# Mutating a minibinder against the acetolactate synthase small subunit

The target was the small subunit of bacterial acetolactate synthase.

Target sequence: MTTNQTNHHVLSVLVTNKAGVLARVSNLFARRAYNIFSLAVAPTQDERFSRITIVVDVQGTPLEQISKQLFKLIDVVEISELAPSEAVERELLLATVFTTDAGARGQILELVQIFDGRIVDVGHNAVTVQVTAEPDALDGFEDLIRPYGIGELARTGRIALAKLDRQAPAALLSTSKKAG

Starting binder: RRREELERWLDDHEEEARELARAYGVPPGRRVPVEITDEDYGITLLLTIDEDGRVVSRRRFRQ

Backbone model:
Amino acid sequence: MTTNQTNHHVLSVLVTNKAGVLARVSNLFARRAYNIFSLAVAPTQDERFSRITIVVDVQGTPLEQISKQLFKLIDVVEISELAPSEAVERELLLATVFTTDAGARGQILELVQIFDGRIVDVGHNAVTVQVTAEPDALDGFEDLIRPYGIGELARTGRIALAKLDRQAPAALLSTSKKAG
Amino acid sequence: RRREELERWLDDHEEEARELARAYGVPPGRRVPVEITDEDYGITLLLTIDEDGRVVSRRRFRQ
């Protein structure tokens, strides 16, 4: 199974739930010509905050520069780079797949079962399928259903959380500035 | 205008945090959290810095 493309990097950005915050994040990317591959946004367990999972296509721009610039936005309270080995990633795909050719319905059902997916709608000449998996697995599924004809396809973009830490805590370095 | 002051403050303190991590000597494969509190601004930064001096996580707290 192939891994993520080397140019795709994940940033997890915690923001306050204020009107216009997503627009400010996207404007920063637009002004700097950074390419957003995917973006997913939803409230966290604390409704005062939302998490934006951004997958950036980094071609020559250091990821740290992007992180630093995002962190300068007043509504950004936390930003982390998540390497694939350090994150749990998941994404949901919906696709309308044509079932007009002989045997197509059965083959599509078999593929859906192999990917632990579901049929979520049935039409006259098509079915709508749902698969939830890691992004690379969804890419593979998409490639396998393409020969039947895809009417419409929607992906959420990945969400990601850091893997749980099993190591003893590192020392905390701290300082307190008295003149500001 | 307050945004511009915050941006300058962040730049200055991030460099200080890198110096502290450098003096500490982050072991290979490890990361060190660095906490900087500015009592006048009422802001605390938590920066996680790797062995190469890269800031891999940034968080701020307000009072």
């Amino acid at each position: 199974m192939t891994t993520n493309q080397t140019n795709h990097h994940v940033l997890s950005v915690l923001v306050t739930n204020k009107a216009g915050v997503l627009a400010r994040v996207s404007n920063l990317f637009a002004r700097r010509a950074y390419n957003i591959f995917s973006l997913a946004v939803a409230p966290t367990q604390d409704e005062r905050f939302s998490r934006i999972t951004i997958v950036v296509d980094v071609q020559g721009t250091p990821l740290e520069q992007i992180s630093k610039q995002l962190f300068k936005l007043i509504d950004v309270v936390e930003i982390s780079e998540l390497a694939p080995s350090e994150a749990v990633e998941r994404e949901l795909l919906l696709a309308t797949v044509f079932t007009t050719d002989a045997g197509a319905r059965g083959q599509i059902l078999e593929l859906v079962q192999i990917f632990d997916g579901r049929i979520v709608d049935v039409g006259h000449n098509a079915v709508t399928v749902q698969v939830t998996a890691e992004p690379d697995a969804l890419d593979g599924f998409e490639d396998l259903i393409r020969p039947y004809g895809i009417g419409e396809l929607a992906r959420t973009g990945r969400i990601a959380l850091a893997k749980l830490d099993r190591q003893a805590p590192a020392a905390l370095l701290s300082t307190s500035k008295k003149a500001g | 205008r307050r945004r511009e002051e915050l941006e300058r403050w962040l730049d200055d303190h991030e460099e200080e945090a890198r110096e502290l991590a450098r003096a500490y000597g982050v072991p290979p494969g490890r990361r060190v959290p660095v906490e900087i509190t500015d009592e006048d601004y009422g802001i605390t930064l938590l920066l996680t810095i790797d062995e190469d001096g890269r800031v891999v996580s940034r968080r701020r707290f307000r009072q």

Every structure and binding outcome described here was computed, not measured.

## Trial 1: I36->L and V55->H

In the starting binder, which served as the first baseline, I36 on strand 1 rested against target T175, and loop residue V55 hydrogen-bonded through its backbone to target E64. Replacing them with leucine and histidine left predicted affinity about the same.

L36 still lay against T175, as might be expected of a similar hydrophobic side chain, while H55 only grazed target E64 and E81. Neither mutation was kept.

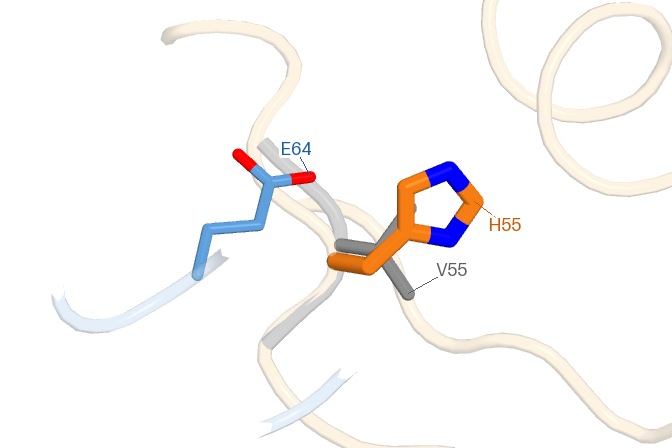
V55->H beside target E64, with the old side chain in gray, the new one in orange and the target in blue. Throughout, dashed lines are the polar contacts of just the one model drawn; the text goes by what most predictions agree on, which may be fewer bonds.

## Trial 2: E16->T and S57->N

The binder's helix residue E16 formed a salt bridge with target K177, and S57 on strand 3 hydrogen-bonded to target S80. With threonine and asparagine in their places, the predicted stability of the complex hardly moved, and the baseline stood.

T16 lost the salt bridge, whereas N57 hydrogen-bonded to target E78 as well as S80. The loss and gain may have cancelled, or neither may have mattered much.

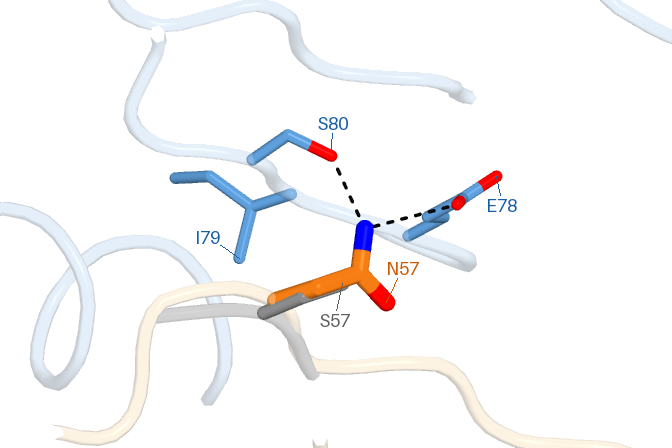
S57->N with target E78, I79 and S80.

## Trial 3: H13->E and A21->D

Both mutations put acids into the binder's helix, where H13 leaned on target K177 and A21 brushed target L173. Predicted affinity decreased sharply, and the pair was discarded.

The variant could not be placed reliably on the target, so no contacts explained the result. A charge near the hydrophobic L173 may have been costly, but the mutations were not tested separately.

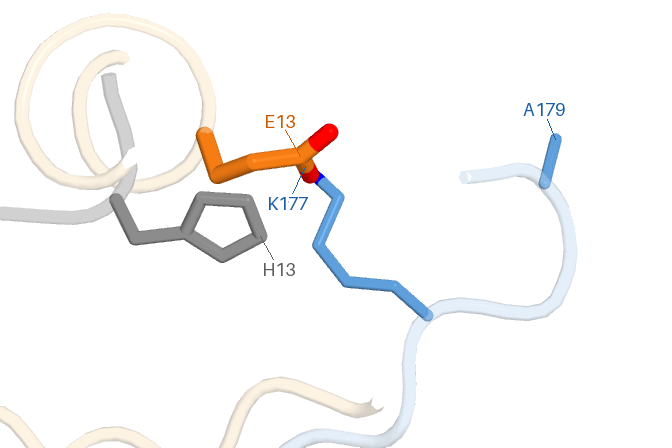
H13->E near target K177 and A179, with the variant laid onto the baseline pose.

## Trial 4: R30->E and L45->T

Binder loop residue R30 made glancing contact with target A168 and A170, while L45 on strand 2 sat against target F71. Glutamate and threonine at these positions were predicted to destabilize the complex and were not kept.

No dependable binding arrangement emerged. Threonine is shorter and more polar than leucine and plausibly covered the F71 ring less well, although the charge reversal could also have contributed.

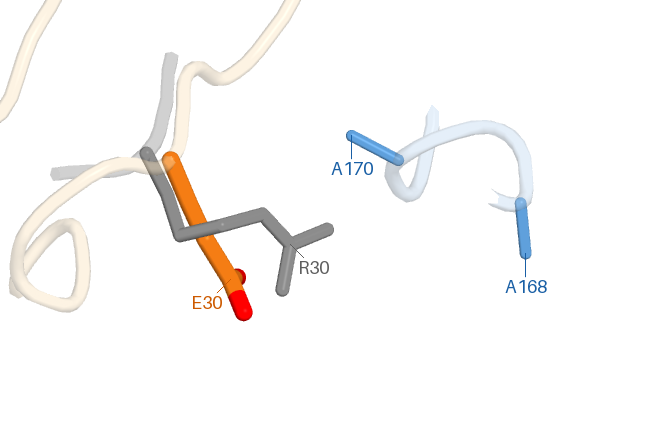
R30->E near target A168 and A170, with the variant superimposed on the baseline pose.

## Trial 5: A21->T and R59->E

This trial enlarged binder A21, at the fringe of target L173, and reversed the charge of R59, which lay along target E78 from strand 3. A large decrease in predicted affinity followed, leaving the baseline in place.

The variant's position was uncertain, so any reason remained an inference. E59 may have been repelled by E78, and the branched threonine may have fitted the helix poorly.

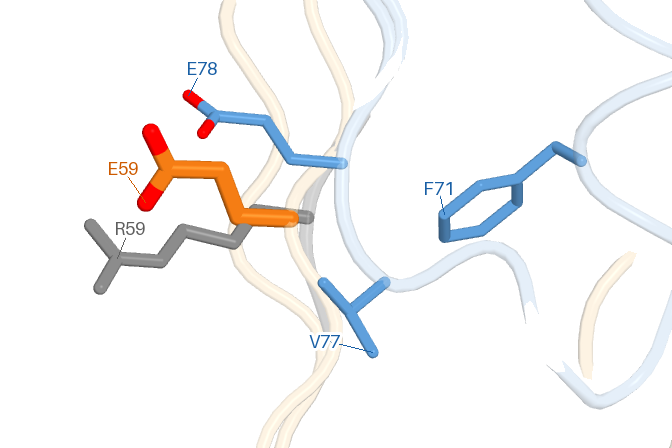
R59->E with target F71, V77 and E78, shown on the baseline pose.

## Trial 6: V55->S and R58->L

Binder V55 and R58 both engaged target E64, the former through its backbone and the latter through a salt bridge. From strand 3, R58 also pressed against target K68, F71 and I79. Serine and leucine here decreased predicted affinity and were dropped.

L58 retained contact with F71 and I79, including the backbone bond to I79, but lost E64 and K68. S55 scarcely reached E64. A weaker hold on that acid was a likely cost.

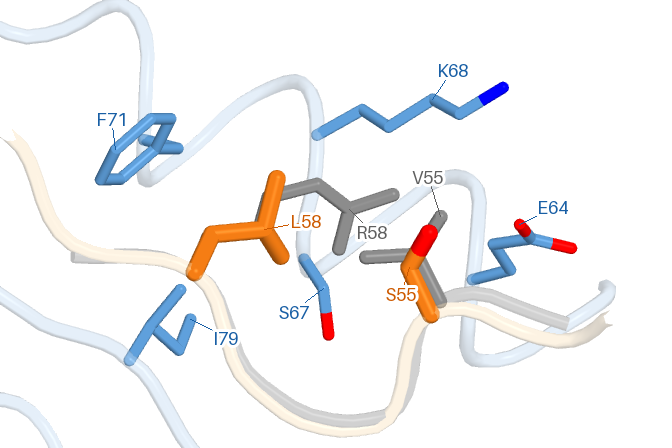
R58->L and V55->S with target E64, S67, K68, F71 and I79.

## Trial 7: E14->D and T37->I

On the binder's helix, E14 touched target K68 and lay close to the like charge of target E64. On strand 1, T37 made backbone hydrogen bonds with target T175 and K177. The change to aspartate and isoleucine was predicted to destabilize the complex, so the baseline stayed.

I37 kept the backbone bonds and added contact with target S176, but D14 left K68 while remaining near E64. The binder also shifted, losing the salt bridges from its D11 and R18 to target K72 and E64, and the contact of its L45 with target F71. These losses probably outweighed the gains.

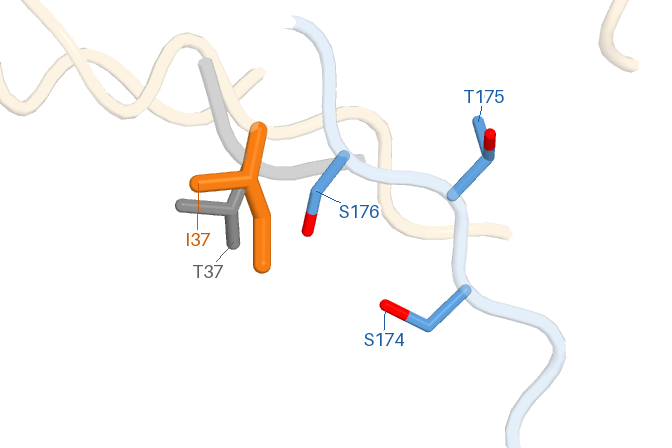
T37->I with target S174, T175 and S176, with the old binder laid onto the new pose.

## Trial 8: T37->I and R60->K

Binder T37 paired with the backbone of target T175 and K177. R60, on strand 3, hydrogen-bonded to the backbone of target F71, L73, V76 and V77 and rested on F71 and V77. With isoleucine and lysine, predicted affinity increased, and this variant became the baseline.

I37 again added contact with target S176, and binder E35 gained a hydrogen bond to target S174. K60 preserved arginine's hydrogen bonding, though not its packing against V77. Isoleucine favors strands, and lysine can donate to backbone carbonyls, so either could have helped. Given trial 7, isoleucine alone could not be credited.

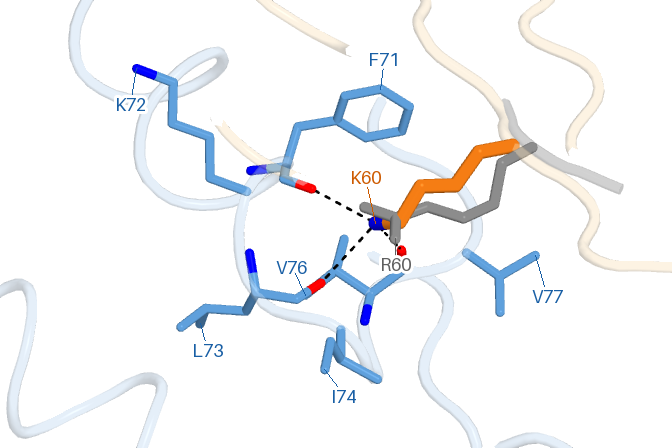
R60->K among target F71, K72, L73, I74, V76 and V77.

## Trial 9: R3->D and E14->D

Aspartate replaced both R3, which had no consistent target partner, and E14, which in this baseline only skimmed target K68. Predicted affinity was essentially unchanged, and neither helix mutation was carried forward.

D14 formed a salt bridge with K68, while binder D11 lost its bridge to target K72, which D3 just grazed. The helix appeared to trade interactions without net benefit.

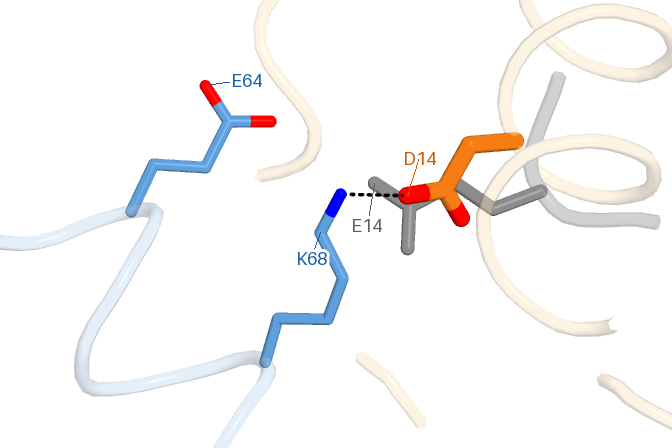
E14->D with target E64 and K68.

## Trial 10: V56->R and K60->E

On binder strand 3, V56 paired with the backbone of target E81, and the K60 side chain bonded to the backbone of target F71, L73 and V76. Introducing arginine and glutamate was predicted to destabilize the complex severely, and both were rejected.

No trustworthy pose was obtained. Unlike lysine or arginine, a charged glutamate cannot donate hydrogen bonds to carbonyl oxygens, which made it the likelier culprit, although R56 could not be cleared.

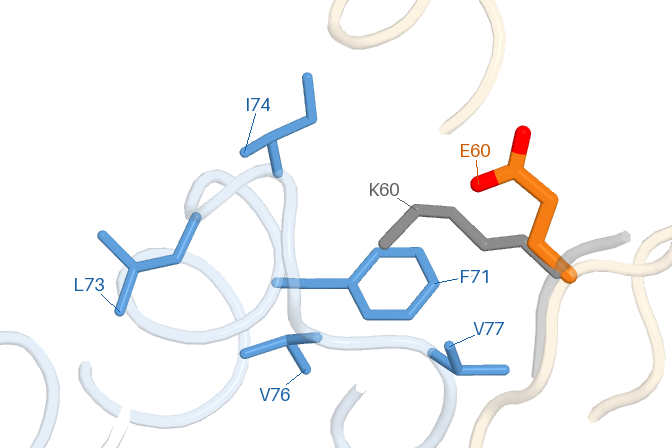
K60->E with target F71, L73, I74, V76 and V77.

## Trial 11: E35->R and R58->A

E35 on binder strand 1 contacted target L172 and S174 and paired with the backbone of L173 and T175. Binder R58 bridged to target E64 and lay across K68, F71 and I79. Predicted affinity decreased with arginine and alanine, so the baseline held.

R35 reproduced glutamate's contacts despite its opposite charge. A58 kept only F71 and the backbone bond to I79. Together with trial 6, this suggested that position 58 benefited from arginine's reach and charge.

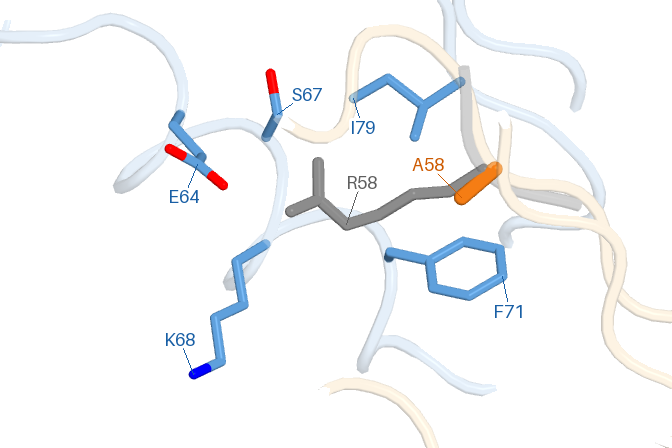
R58->A with target E64, S67, K68, F71 and I79.

## Trial 12: L20->Q and R30->W

The binder's helix residue L20 lightly touched target L173 and T175, and its loop residue R30 hydrogen-bonded to the backbone of target A168. Glutamine and tryptophan were predicted neither to stabilize nor to destabilize the complex appreciably, and were not retained.

Q20 hydrogen-bonded to T175, and W30 spread over target A168, P169 and A170. Those gains may have been offset by losing R30's hydrogen bond and binder I36's contact with T175.

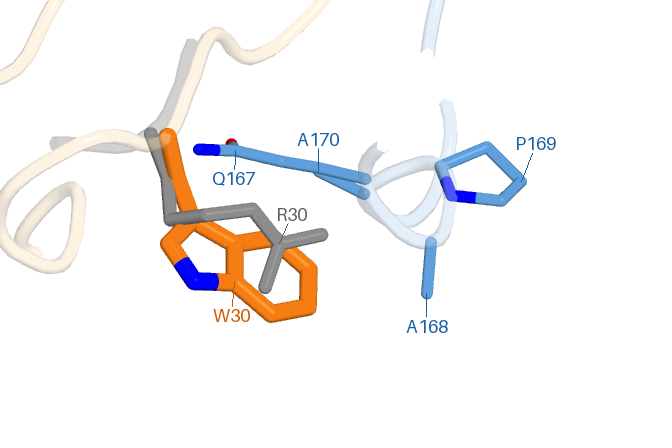
R30->W beside target Q167, A168, P169 and A170.

## Trial 13: R58->N and R59->Y

These neighbors on binder strand 3 had different partners: R58 engaged target E64, K68, F71 and I79, and R59 met target E78. Converting them to asparagine and tyrosine greatly decreased predicted affinity, and the variant was set aside.

Its placement was too uncertain to assign contacts. Removing both positive charges next to target acids was a plausible cause.

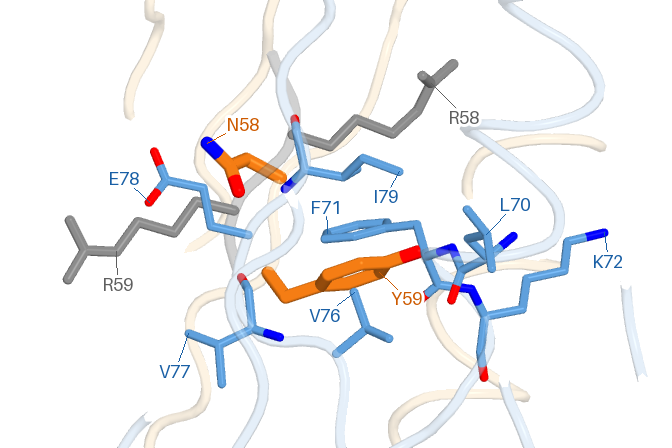
R58->N and R59->Y laid onto the baseline pose, with target L70, F71, K72, V76, V77, E78 and I79.

## Trial 14: H13->W and E39->R

Binder H13 rested on target K177, while loop residue E39 bonded to the K177 backbone and formed a salt bridge with target K178. Tryptophan and arginine were predicted to destabilize the complex, and the baseline remained.

W13 still touched K177, but R39 lost both the backbone bond and the salt bridge. A positive side chain probably suited these lysines poorly, though the bulkier W13 may have shared responsibility.

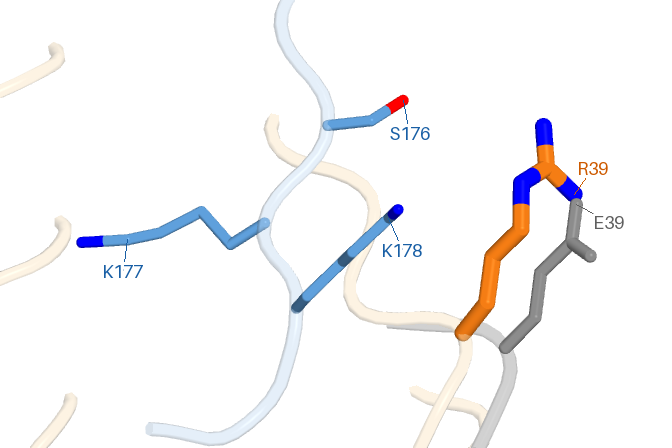
E39->R with target S176, K177 and K178.

## Trial 15: L20->M and P33->L

Binder L20 sat at the edge of target L173 and T175. P33, on strand 1, touched target L172 and bonded to the L173 backbone. Methionine and leucine increased predicted affinity, and both entered the baseline.

M20 settled against L173 and T175. L33 added contact with target P169 and a backbone bond to target A171, while binder Y24 and P27 gained contacts with target A170. Leucine has the backbone NH that proline lacks, which likely extended the strand pairing, and flexible methionine may have filled its space better. Their shares were not separated.

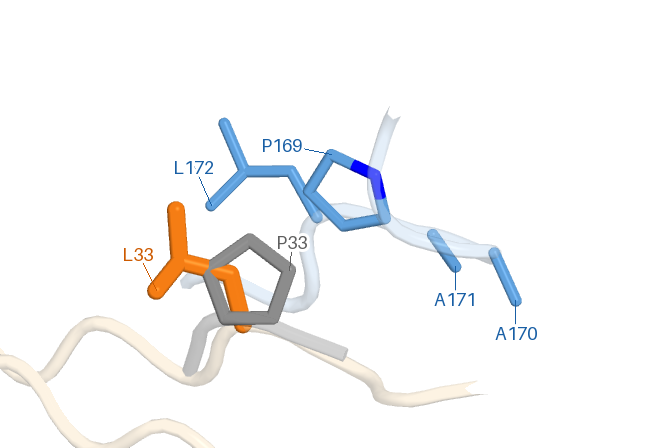
P33->L with target P169, A170, A171 and L172.

## Trial 16: E14->D and R58->Y

Binder E14 lay against target K68 and near E64, while binder R58 bridged to E64 and touched K68 and F71. With aspartate and tyrosine came a steep decrease in predicted affinity, and neither was kept.

No reliable model of the complex resulted. Because E14->D had been tolerated in trial 9, suspicion fell mainly on the rigid, uncharged tyrosine, although trial 7 left room for a cost from aspartate.

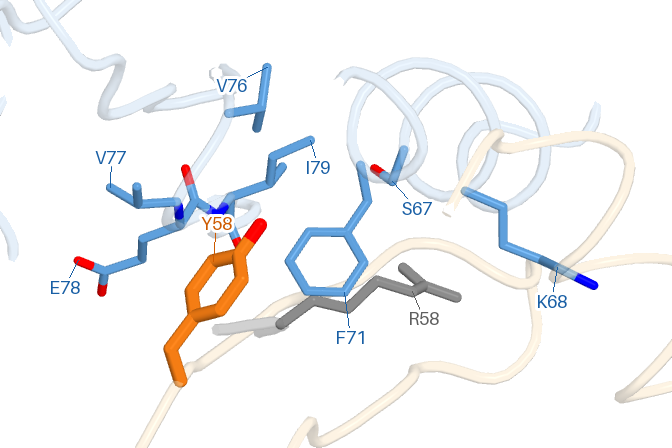
R58->Y laid onto the baseline pose, with target S67, K68, F71, V76, V77, E78 and I79.

## The final design: L20->M, P33->L, T37->I and R60->K

The best design came from trial 15. Its predicted affinity was far above that of the starting binder, and its interface was modelled with confidence.

Final binder: RRREELERWLDDHEEEAREMARAYGVPPGRRVLVEIIDEDYGITLLLTIDEDGRVVSRRKFRQ

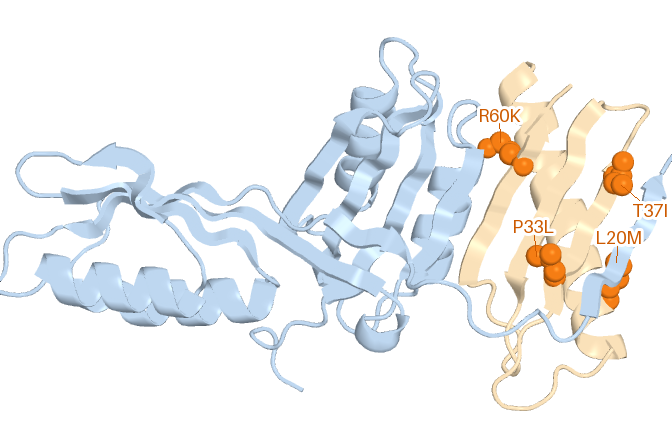
The final complex, with the target in pale blue, the binder in pale orange and side chains that differ from the start as orange spheres.

## What the predictions favored

The predictions favored a binder that paired backbones with the target in two regions. Along target A171 to K177, binder positions 33, 35 and 37 carried the pairing. The preferred combination had leucine instead of proline at 33, isoleucine at 37 and methionine at 20 against target L173 and T175, although each arrived with another mutation. An acid at binder position 39 complemented target K178.

Along target V77 to E81, binder positions 56, 58 and 60 carried the pairing. Arginine was favored at 58, where it reached target E64 while covering F71, and every variant that replaced it had lower predicted affinity. Position 60 suited a long, positive hydrogen-bond donor, either lysine or arginine. Binder L10 and L45 gave F71 further hydrophobic cover.

With the caution that all mutations came in pairs, the predictions argued against acids at binder positions 59 and 60, a positive charge at 39, a small polar residue at 45, and larger polar or charged residues at 21.